User: What surface does this binder cover? The target is the sporulation protein SsgA from Pseudonocardiaceae, and the binder is an 87-residue minibinder.

Target: MHAEMVEEHQFVSLGGYEIPVFSRWSYTTADPYAVTLSFRADRGQWVEWCFARDLLVAGLNGPSGHGDVRIRPSVSDDPDQLLMELESPDGYAVVEFGREAAARFVASTHALVPLGEESALVDVDGFIAEITKV

Starting binder: SVRFRPLSAEEFEREAREFLRDGLGLRGSELEDRLLDVLPEQRRELDADAFAEFLRRFREAFARRLPPSAGFARRAFDEFERRVLER

Here is the predicted structure of the unmutated complex.
């Protein structure tokens, strides 16, 4: 099976600056457990964050994540706004984004690879054998 | 040297499930199902040093098969290791 991909674009708010930032959300069958969120930084550079698709799916319905990517409700009065915290050794960022836009992205990824079917794209037996060999 | 943290079987299973689902994003997958059997079995069968080596192989195999995901997985592996082993 050749790799397939879906992309969605939306403007998001980067915390502390209150200006819209262009973002790209992408998913590929080559990495079926992950999604990539990219932001256009100063001077046109893209900064990428890769994280679990399941984290995003769970985040649409409540707080999710306890590692370097975490999703929670926005502090604003708008119930359609969510916050994503992005933490790395080099810094910390908060992104405010729309739940409906993220839900559309998730739906497009599920149309490509339904939840729970990611393992059809991965050699599970080979993986288990590799990690448990003596 | 490395030692197991004193977790009950139930506590370890909860840590493993959180690691696989929230850390690695494997909720509802065949891989999650298989690993929920494998992780407790490896903890039961191996001493702590051997279990740490098993986790190293797991991390390397995961990164090789899902290279775009390696960054977020590294933190998930580090956190899980801290919760189940003492160095």
């Amino acid at each position: 099976m050749h790799a397939e991909m879906v992309e969605e674009h939306q403007f998001v708010s980067l915390g502390g600056y209150e200006i819209p930032v262009f973002s790209r959300w992408s998913y590929t069958t080559a990495d079926p457990y992950a999604v990539t969120l990219s932001f256009r930084a100063d001077r046109g550079q893209w900064v990428e964050w890769c994280f679990a698709r399941d984290l995003l799916v769970a985040g649409l319905n409540g707080p999710s994540g306890h590692g370097d990517v975490r999703i929670r409700p926005s502090v604003s009065d708008d119930p359609d706004q969510l916050l994503m915290e992005l933490e790395s050794p080099d810094g910390y960022a908060v992104v405010e984004f729309g739940r409906e836009a993220a839900a559309r992205f998730v739906a497009s990824t599920h149309a490509l690879v339904p939840l729970g079917e990611e393992s059809a794209l991965v050699d599970v037996d080979g993986f288990i054998a590799e990690i448990t060999k003596v | 040297s490395v030692r197991f943290r004193p977790l009950s079987a139930e506590e370890f299973e909860r840590e493993a499930r959180e690691f696989l689902r929230d850390g690695l994003g494997l909720r509802g997958s065949e891989l999650e199902d298989r690993l929920l059997d494998v992780l407790p079995e490896q903890r039961r069968e191996l001493d702590a040093d051997a279990f740490a080596e098993f986790l190293r192989r797991f991390r390397e195999a995961f990164a090789r098969r899902l290279p775009p995901s390696a960054g977020f997985a590294r933190r998930a592996f580090d956190e899980f290791e801290r919760r189940v082993l003492e160095r």

Advisor: It covers two neighbouring patches. Binder helices 2 and 3 lie against the target's C-terminal helix, around F127, I128, E130 and I131. Helix 4 and the binder's loops meet the target's D31 and Y33 and the strand residues A34, C50, F51 and A52. All structures and binding effects here are computed estimates that only experiments could confirm.

User: Binder F62, in helix 3, rests on target F127, and F72, in helix 4, covers target A34, C50, F51 and A52. Does binding rise after F62→N and F72→H?

Advisor: No, predicted binding falls. The mutant has no reliable placement on the target. Both edits put smaller, more polar groups against nonpolar surface, which may explain the loss.

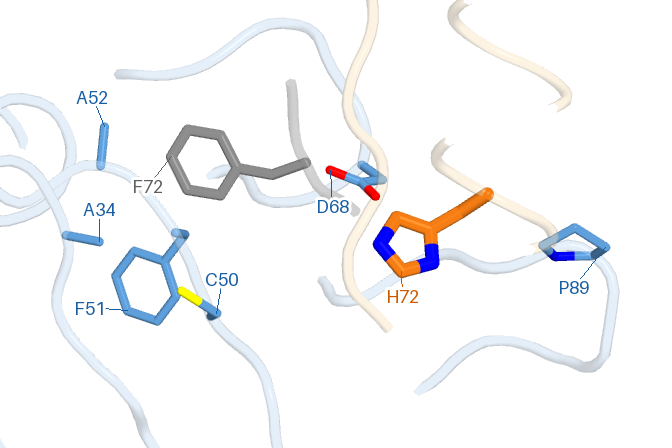
F72→H is overlaid on the earlier pose near target A34, C50, F51 and A52, with the old side chain gray, the new one orange and target residues blue. Only one of the repeated predictions is pictured each time, with dashes for its possible hydrogen bonds; the text counts only contacts that most of the models share.

User: Binder S29, in a loop, touches target Y33. What happens with S29→K?

Advisor: Predicted binding decreases. The pose becomes uncertain, so contacts cannot explain why, but a long, charged lysine may fit poorly where a small serine sits against the ring.

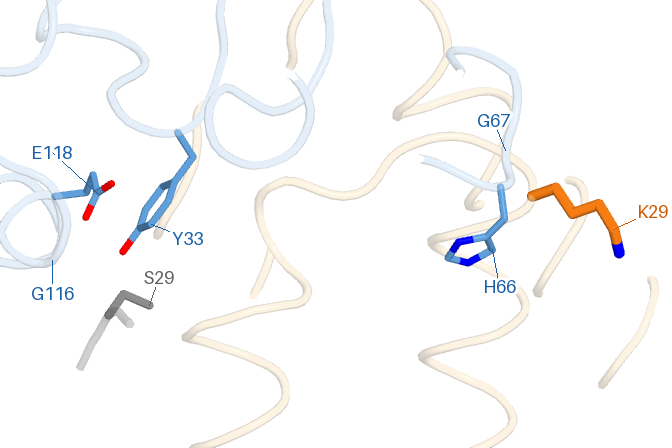
S29→K is overlaid on the earlier pose near target Y33, H66 and G67.

User: Binder loop residue R27 forms a salt bridge with target D54, and F72 covers the strand patch. Are R27→K and F72→Q favourable together?

Advisor: They are predicted to be neutral, so the starting design remains the running best. Neither new residue keeps a steady contact. The binder shifts, its L26 and S29 leave target Y33, and its P67 settles on Y33 and A52. That rearrangement may make up for the losses.

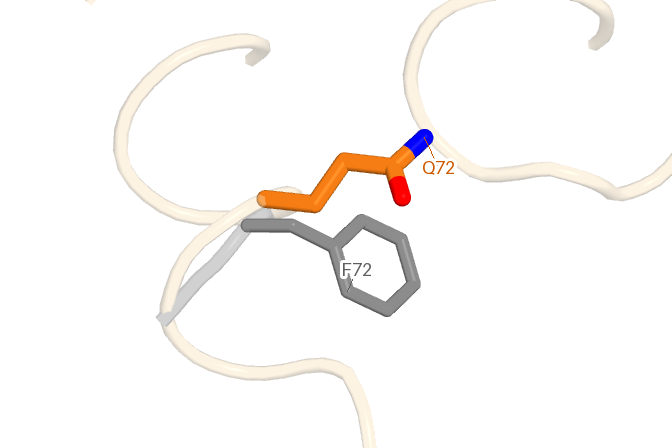
F72→Q is shown with the old binder laid onto the new pose and no target residue near enough to draw.

User: Binder R34, in helix 2, pairs with target D125 and leans on I128. A61, in helix 3, touches target F127 and E130. Would R34→K with A61→P be a step backward?

Advisor: Yes, predicted binding worsens, and no dependable pose emerges. Lysine keeps the charge, whereas proline tends to disrupt helices, so I suspect the proline, though neither edit is tested alone.

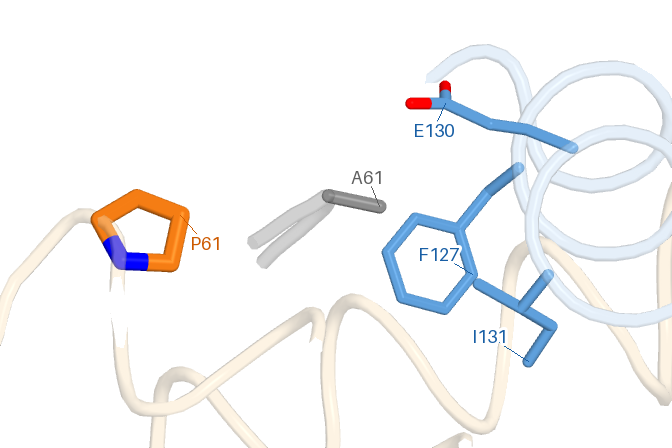
A61→P is overlaid on the earlier pose beside target F127, E130 and I131.

User: Binder L31, in helix 2, touches target F127, and F54, in helix 3, touches target I131. After L31→F and F54→Y, how well does it bind?

Advisor: Better than before, by prediction, and this mutant becomes the running best. F31 reaches target Y33 and V124 as well as F127, while Y54 stays on I131. Binder E30 leaves target V124, and R57 loses its hydrogen bond to the I131 backbone. The larger ring at 31 plausibly fills space between the target's loop and helix, although Y54 may contribute too.

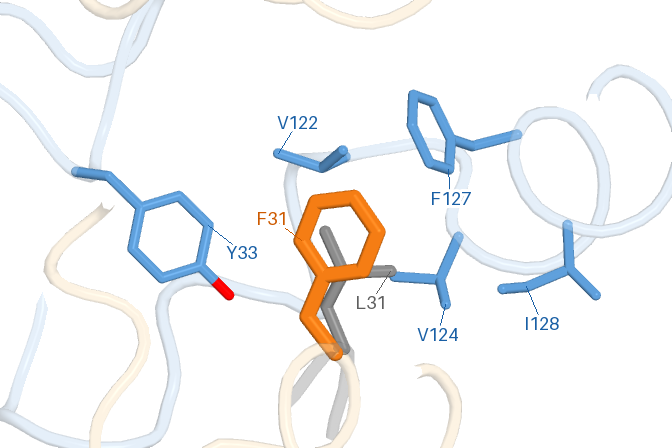
L31→F is shown among target Y33, V122, V124 and F127.

User: Binder Q42, in helix 2, only grazes target T132, while F72 lies on the strand patch. Could Q42→L and F72→E give a tighter hold?

Advisor: No, the predicted hold is much looser, with no trustworthy pose. Glutamate would bring a negative charge onto nonpolar surface near target D68, a likely cost, but the leucine could also matter.

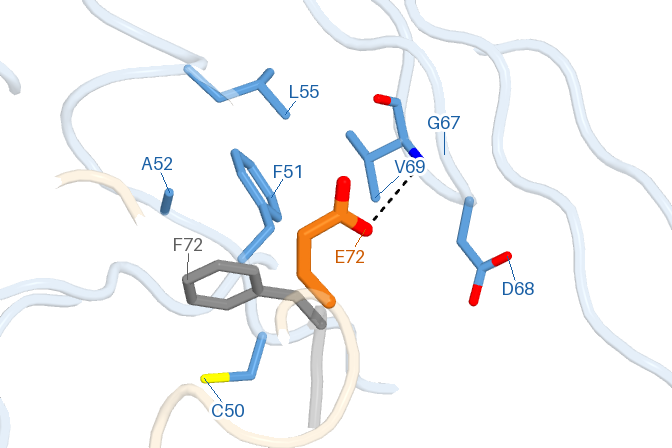
F72→E is shown near target C50, F51, A52 and D68.

User: Binder A61 touches target F127 and E130, and R74, in helix 4, brushes target D68 and P89. Does binding rise after A61→I and R74→K?

Advisor: Yes, predicted binding rises, and both edits join the running best. I61 keeps alanine's partners and adds target I131, while K74 makes no lasting contact. Extra nonpolar packing is a reasonable, though unproven, explanation.

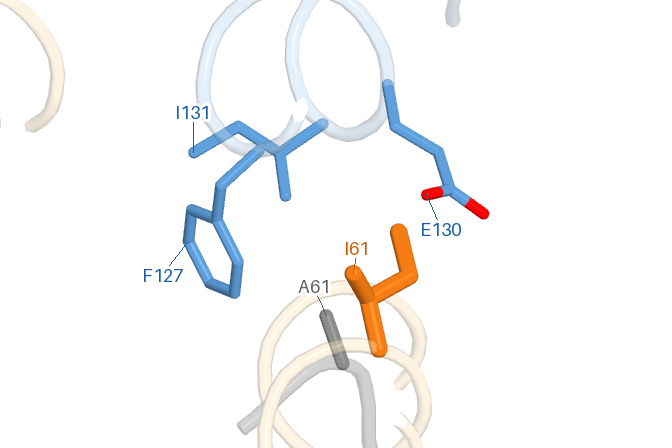
A61→I is shown against target F127, E130 and I131.

User: Binder D22, in helix 1, touches target H66, and F31 spans target Y33, V122, V124 and F127. Binder V38, in helix 2, meets target I128, and Y54 meets I131. What happens with D22→H, F31→V, V38→F and Y54→K?

Advisor: Predicted binding decreases sharply. The binder shifts: H22 hydrogen-bonds to target D54, and F38 lies on target I131 and T132. V31 keeps only V124, and K54 scarcely reaches the target's tail. Losing the rings at 31 and 54 probably outweighs the new contacts, but the edits cannot be separated.

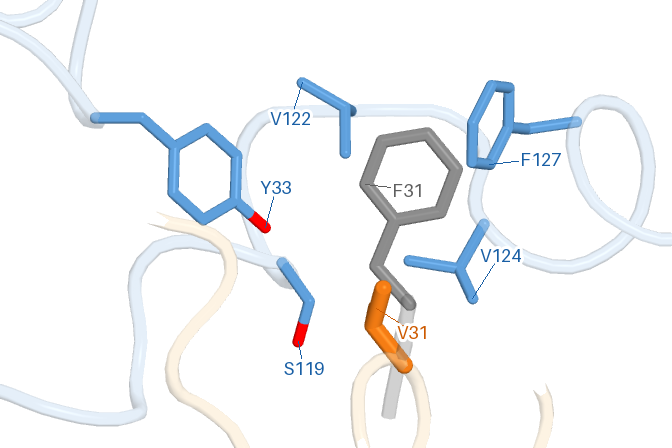
F31→V is shown near target Y33, V122, V124 and F127.

User: Binder R65, in helix 3, lies on target F127 and forms a salt bridge with E130. P68, in helix 4, touches target D31. Are R65→V and P68→E favourable?

Advisor: No, they are predicted to be very unfavourable, and the binder's position is unresolved. Valine offers E130 no polar partner, and glutamate would put a negative charge beside D31. Either could hurt.

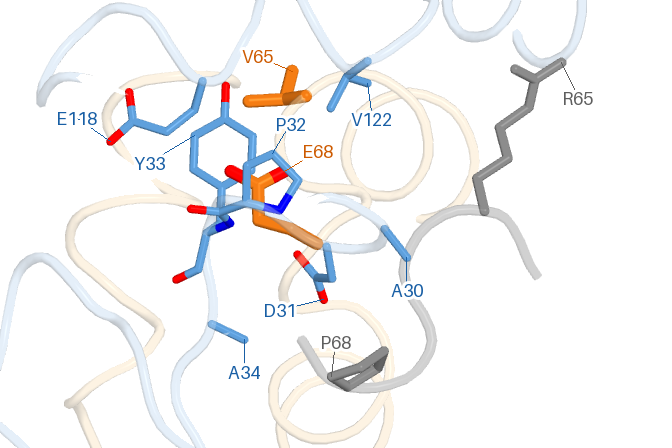
R65→V and P68→E are overlaid on the earlier pose near target D31, Y33, A34 and V122.

User: Binder E30, in helix 2, sits near the like charge of target D125, and Q42 grazes target T132. Would E30→D with Q42→L be a step backward?

Advisor: Yes, predicted binding worsens greatly. With no reliable pose, the contacts offer no explanation. Aspartate keeps the negative charge and suits helices less well, but Q42→L also appears in an earlier mutant that fares badly.

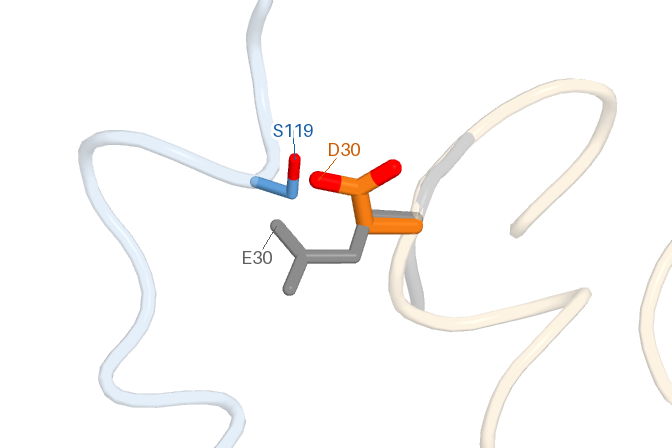
E30→D is overlaid on the earlier pose near target S119.

User: Binder loop residue L26 rests on target Y33, and F72 covers target A34, C50, F51 and A52. After L26→Y and F72→V, how well does it bind?

Advisor: Far less well, by prediction. Y26 still meets Y33, and binder Y54 gains a hydrogen bond to the target's I131 backbone, but V72 reaches only C50. Valine seems too small for the patch. Still, the glutamine mutant, in its shifted pose, fares about as well as its parent without contact here, so lost coverage may not be the whole story.

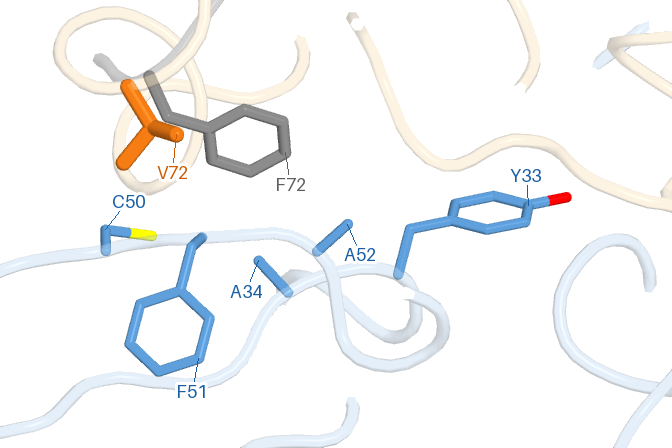
F72→V is shown near target A34, C50, F51 and A52.

User: In binder helix 3, F58 presses on target F127 and I131, and R64 forms a salt bridge with E130. Could F58→Y and R64→T give a tighter hold?

Advisor: No, a much looser hold is predicted, without a credible pose. Tyrosine might bury an unpartnered hydroxyl, and threonine cannot make the salt bridge.

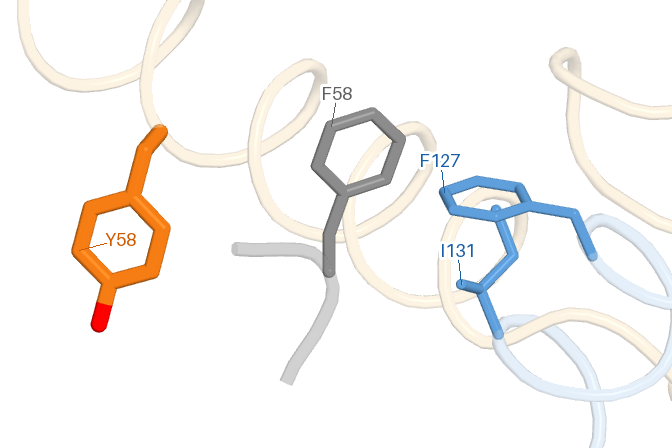
F58→Y is overlaid on the earlier pose beside target F127 and I131.

User: Binder R34 now touches target V124 and I128 and pairs with D125, while F72 still covers the strands. Does binding rise after R34→Y and F72→N?

Advisor: No, predicted binding falls steeply, and the placement is unreliable. The mutant gives up both a charge partner for D125 and a broad nonpolar side chain, and either loss could contribute.

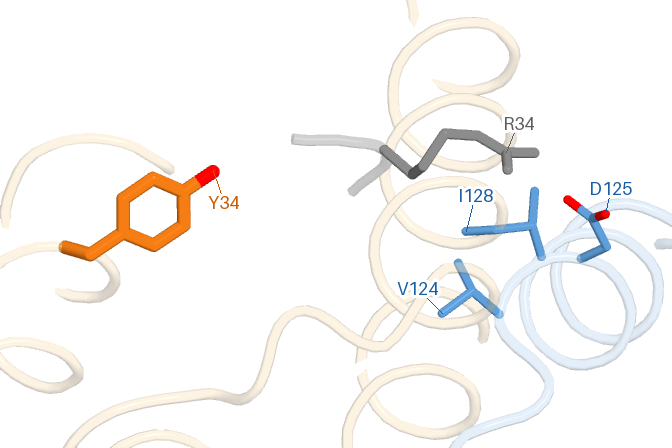
R34→Y is overlaid on the earlier pose beside target V124, D125 and I128.

User: Binder P68 touches target D31. What happens with P68→R alone?

Advisor: Predicted binding increases, making this the running best. R68 lies against target T28, D31 and C50, and its backbone hydrogen-bonds to D31. Unlike proline, arginine has a backbone NH to donate. Its reach and positive charge probably suit this acidic neighbourhood too, consistent with the poor result for the glutamate mutant.

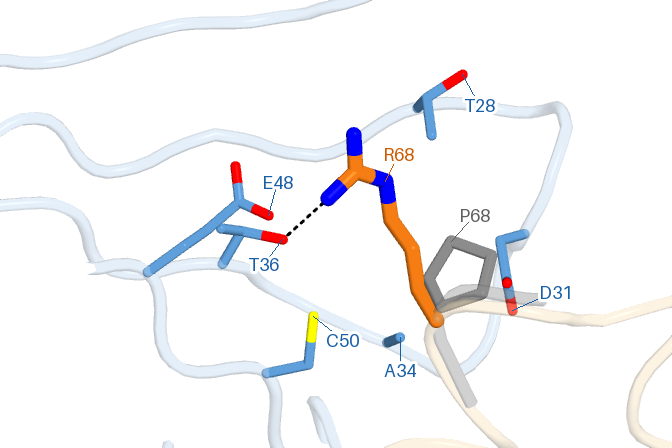
P68→R is shown among target T28, D31, T36, E48 and C50.

User: Binder R65 lies on target F127, pairs with E130 and now hydrogen-bonds to the backbone of D123 and G126. Binder loop residue L66 touches target D31. Are R65→F and L66→P favourable?

Advisor: No, they are predicted to be strongly unfavourable, leaving the pose in doubt. Phenylalanine's ring cannot supply those hydrogen bonds, and proline may distort the loop leading to helix 4.

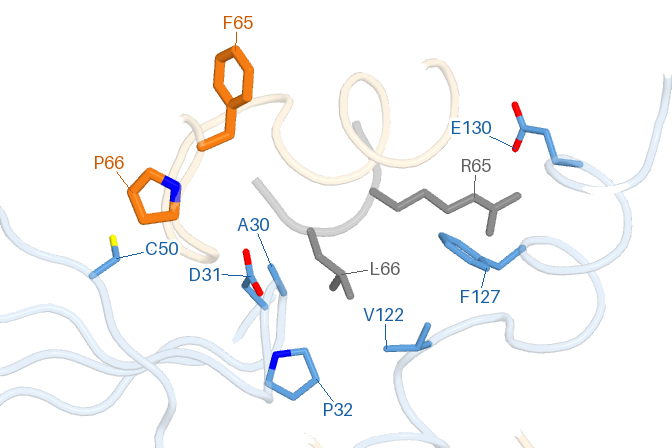
R65→F and L66→P are overlaid on the earlier pose near target D31, V122, F127 and E130.

User: Binder L26 rests on target Y33, and F62 on target F127. Would L26→W with F62→I be a step backward?

Advisor: Yes, predicted binding worsens. Both new residues keep their partners, but binder S29 loses a hydrogen bond to target Y33, and R65 loses one to G126. Binder E30 also approaches the like charge of target D125. The altered shapes may nudge these neighbours out of place.

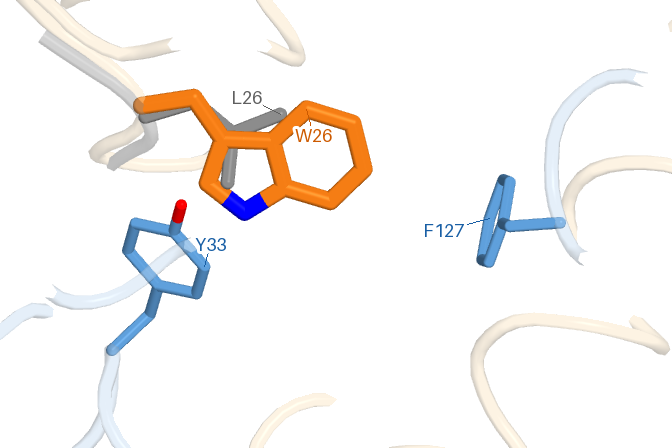
L26→W is shown near target Y33 and F127.

User: Binder I61 touches target F127, E130 and I131, and R65 engages target D123, G126, F127 and E130. In helix 4, G71 and K74 have no steady partners. After I61→A, R65→Y, G71→R and K74→Q, how well does it bind?

Advisor: Better than before, by prediction, so this becomes the running best. Y65 lies along target D123, G126 and F127, hydrogen-bonding to E130 and the backbone of G126 and F127. R71 meets target C50 and forms a salt bridge and a backbone hydrogen bond with E48. A61 gives up I131, and Q74 has no steady partner. Tyrosine can both pack and hydrogen-bond, unlike valine or phenylalanine, and R71 engages new surface. Both probably help, though neither is isolated.

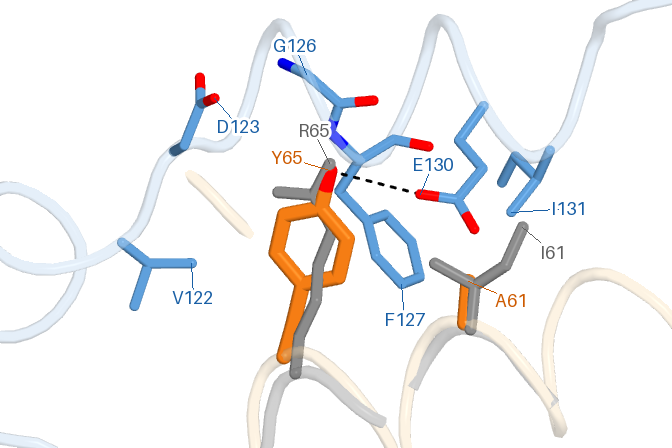
R65→Y and I61→A are shown beside target D123, G126, F127, E130 and I131.

User: Which design is best overall, and what does this target want?

Advisor: That last mutant is best, with a confidently modelled interface and far better predicted binding than the start. It carries L31→F, F54→Y, R65→Y, P68→R, G71→R and R74→Q, with alanine restored at 61.

Final binder: SVRFRPLSAEEFEREAREFLRDGLGLRGSEFEDRLLDVLPEQRRELDADAFAEYLRRFREAFARYLPRSARFAQRAFDEFERRVLER

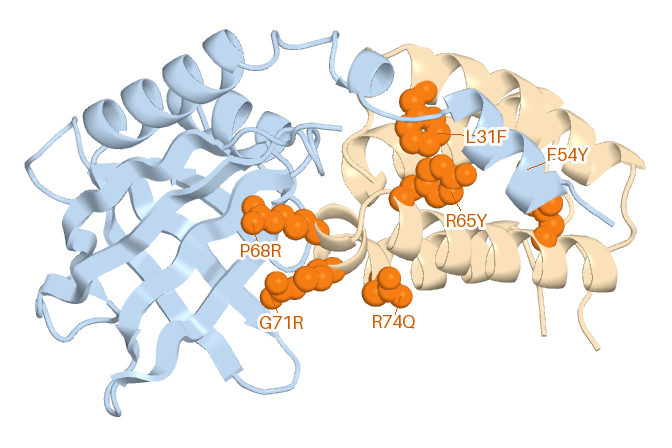
The final complex has the target in pale blue, the binder in pale orange and side chains that differ from the start as orange spheres.

The predictions favor aromatic binder residues at 31, 54, 58 and 62 around target F127 and I131, and phenylalanine at 72 over the strand patch. Position 65 seems to want a large side chain that can hydrogen-bond, while 61 accepts alanine or isoleucine. Around the rim, they favor arginines at binder 34, 64, 68 and 71, facing target D125, E130, D31 and E48 respectively.

They disfavor lysine at binder 29. With less certainty, because the edits come in groups, they also argue against proline at 61 or 66, acids at 68 or 72, leucine at 42, bulky rings at 26 and smaller side chains at the aromatic positions.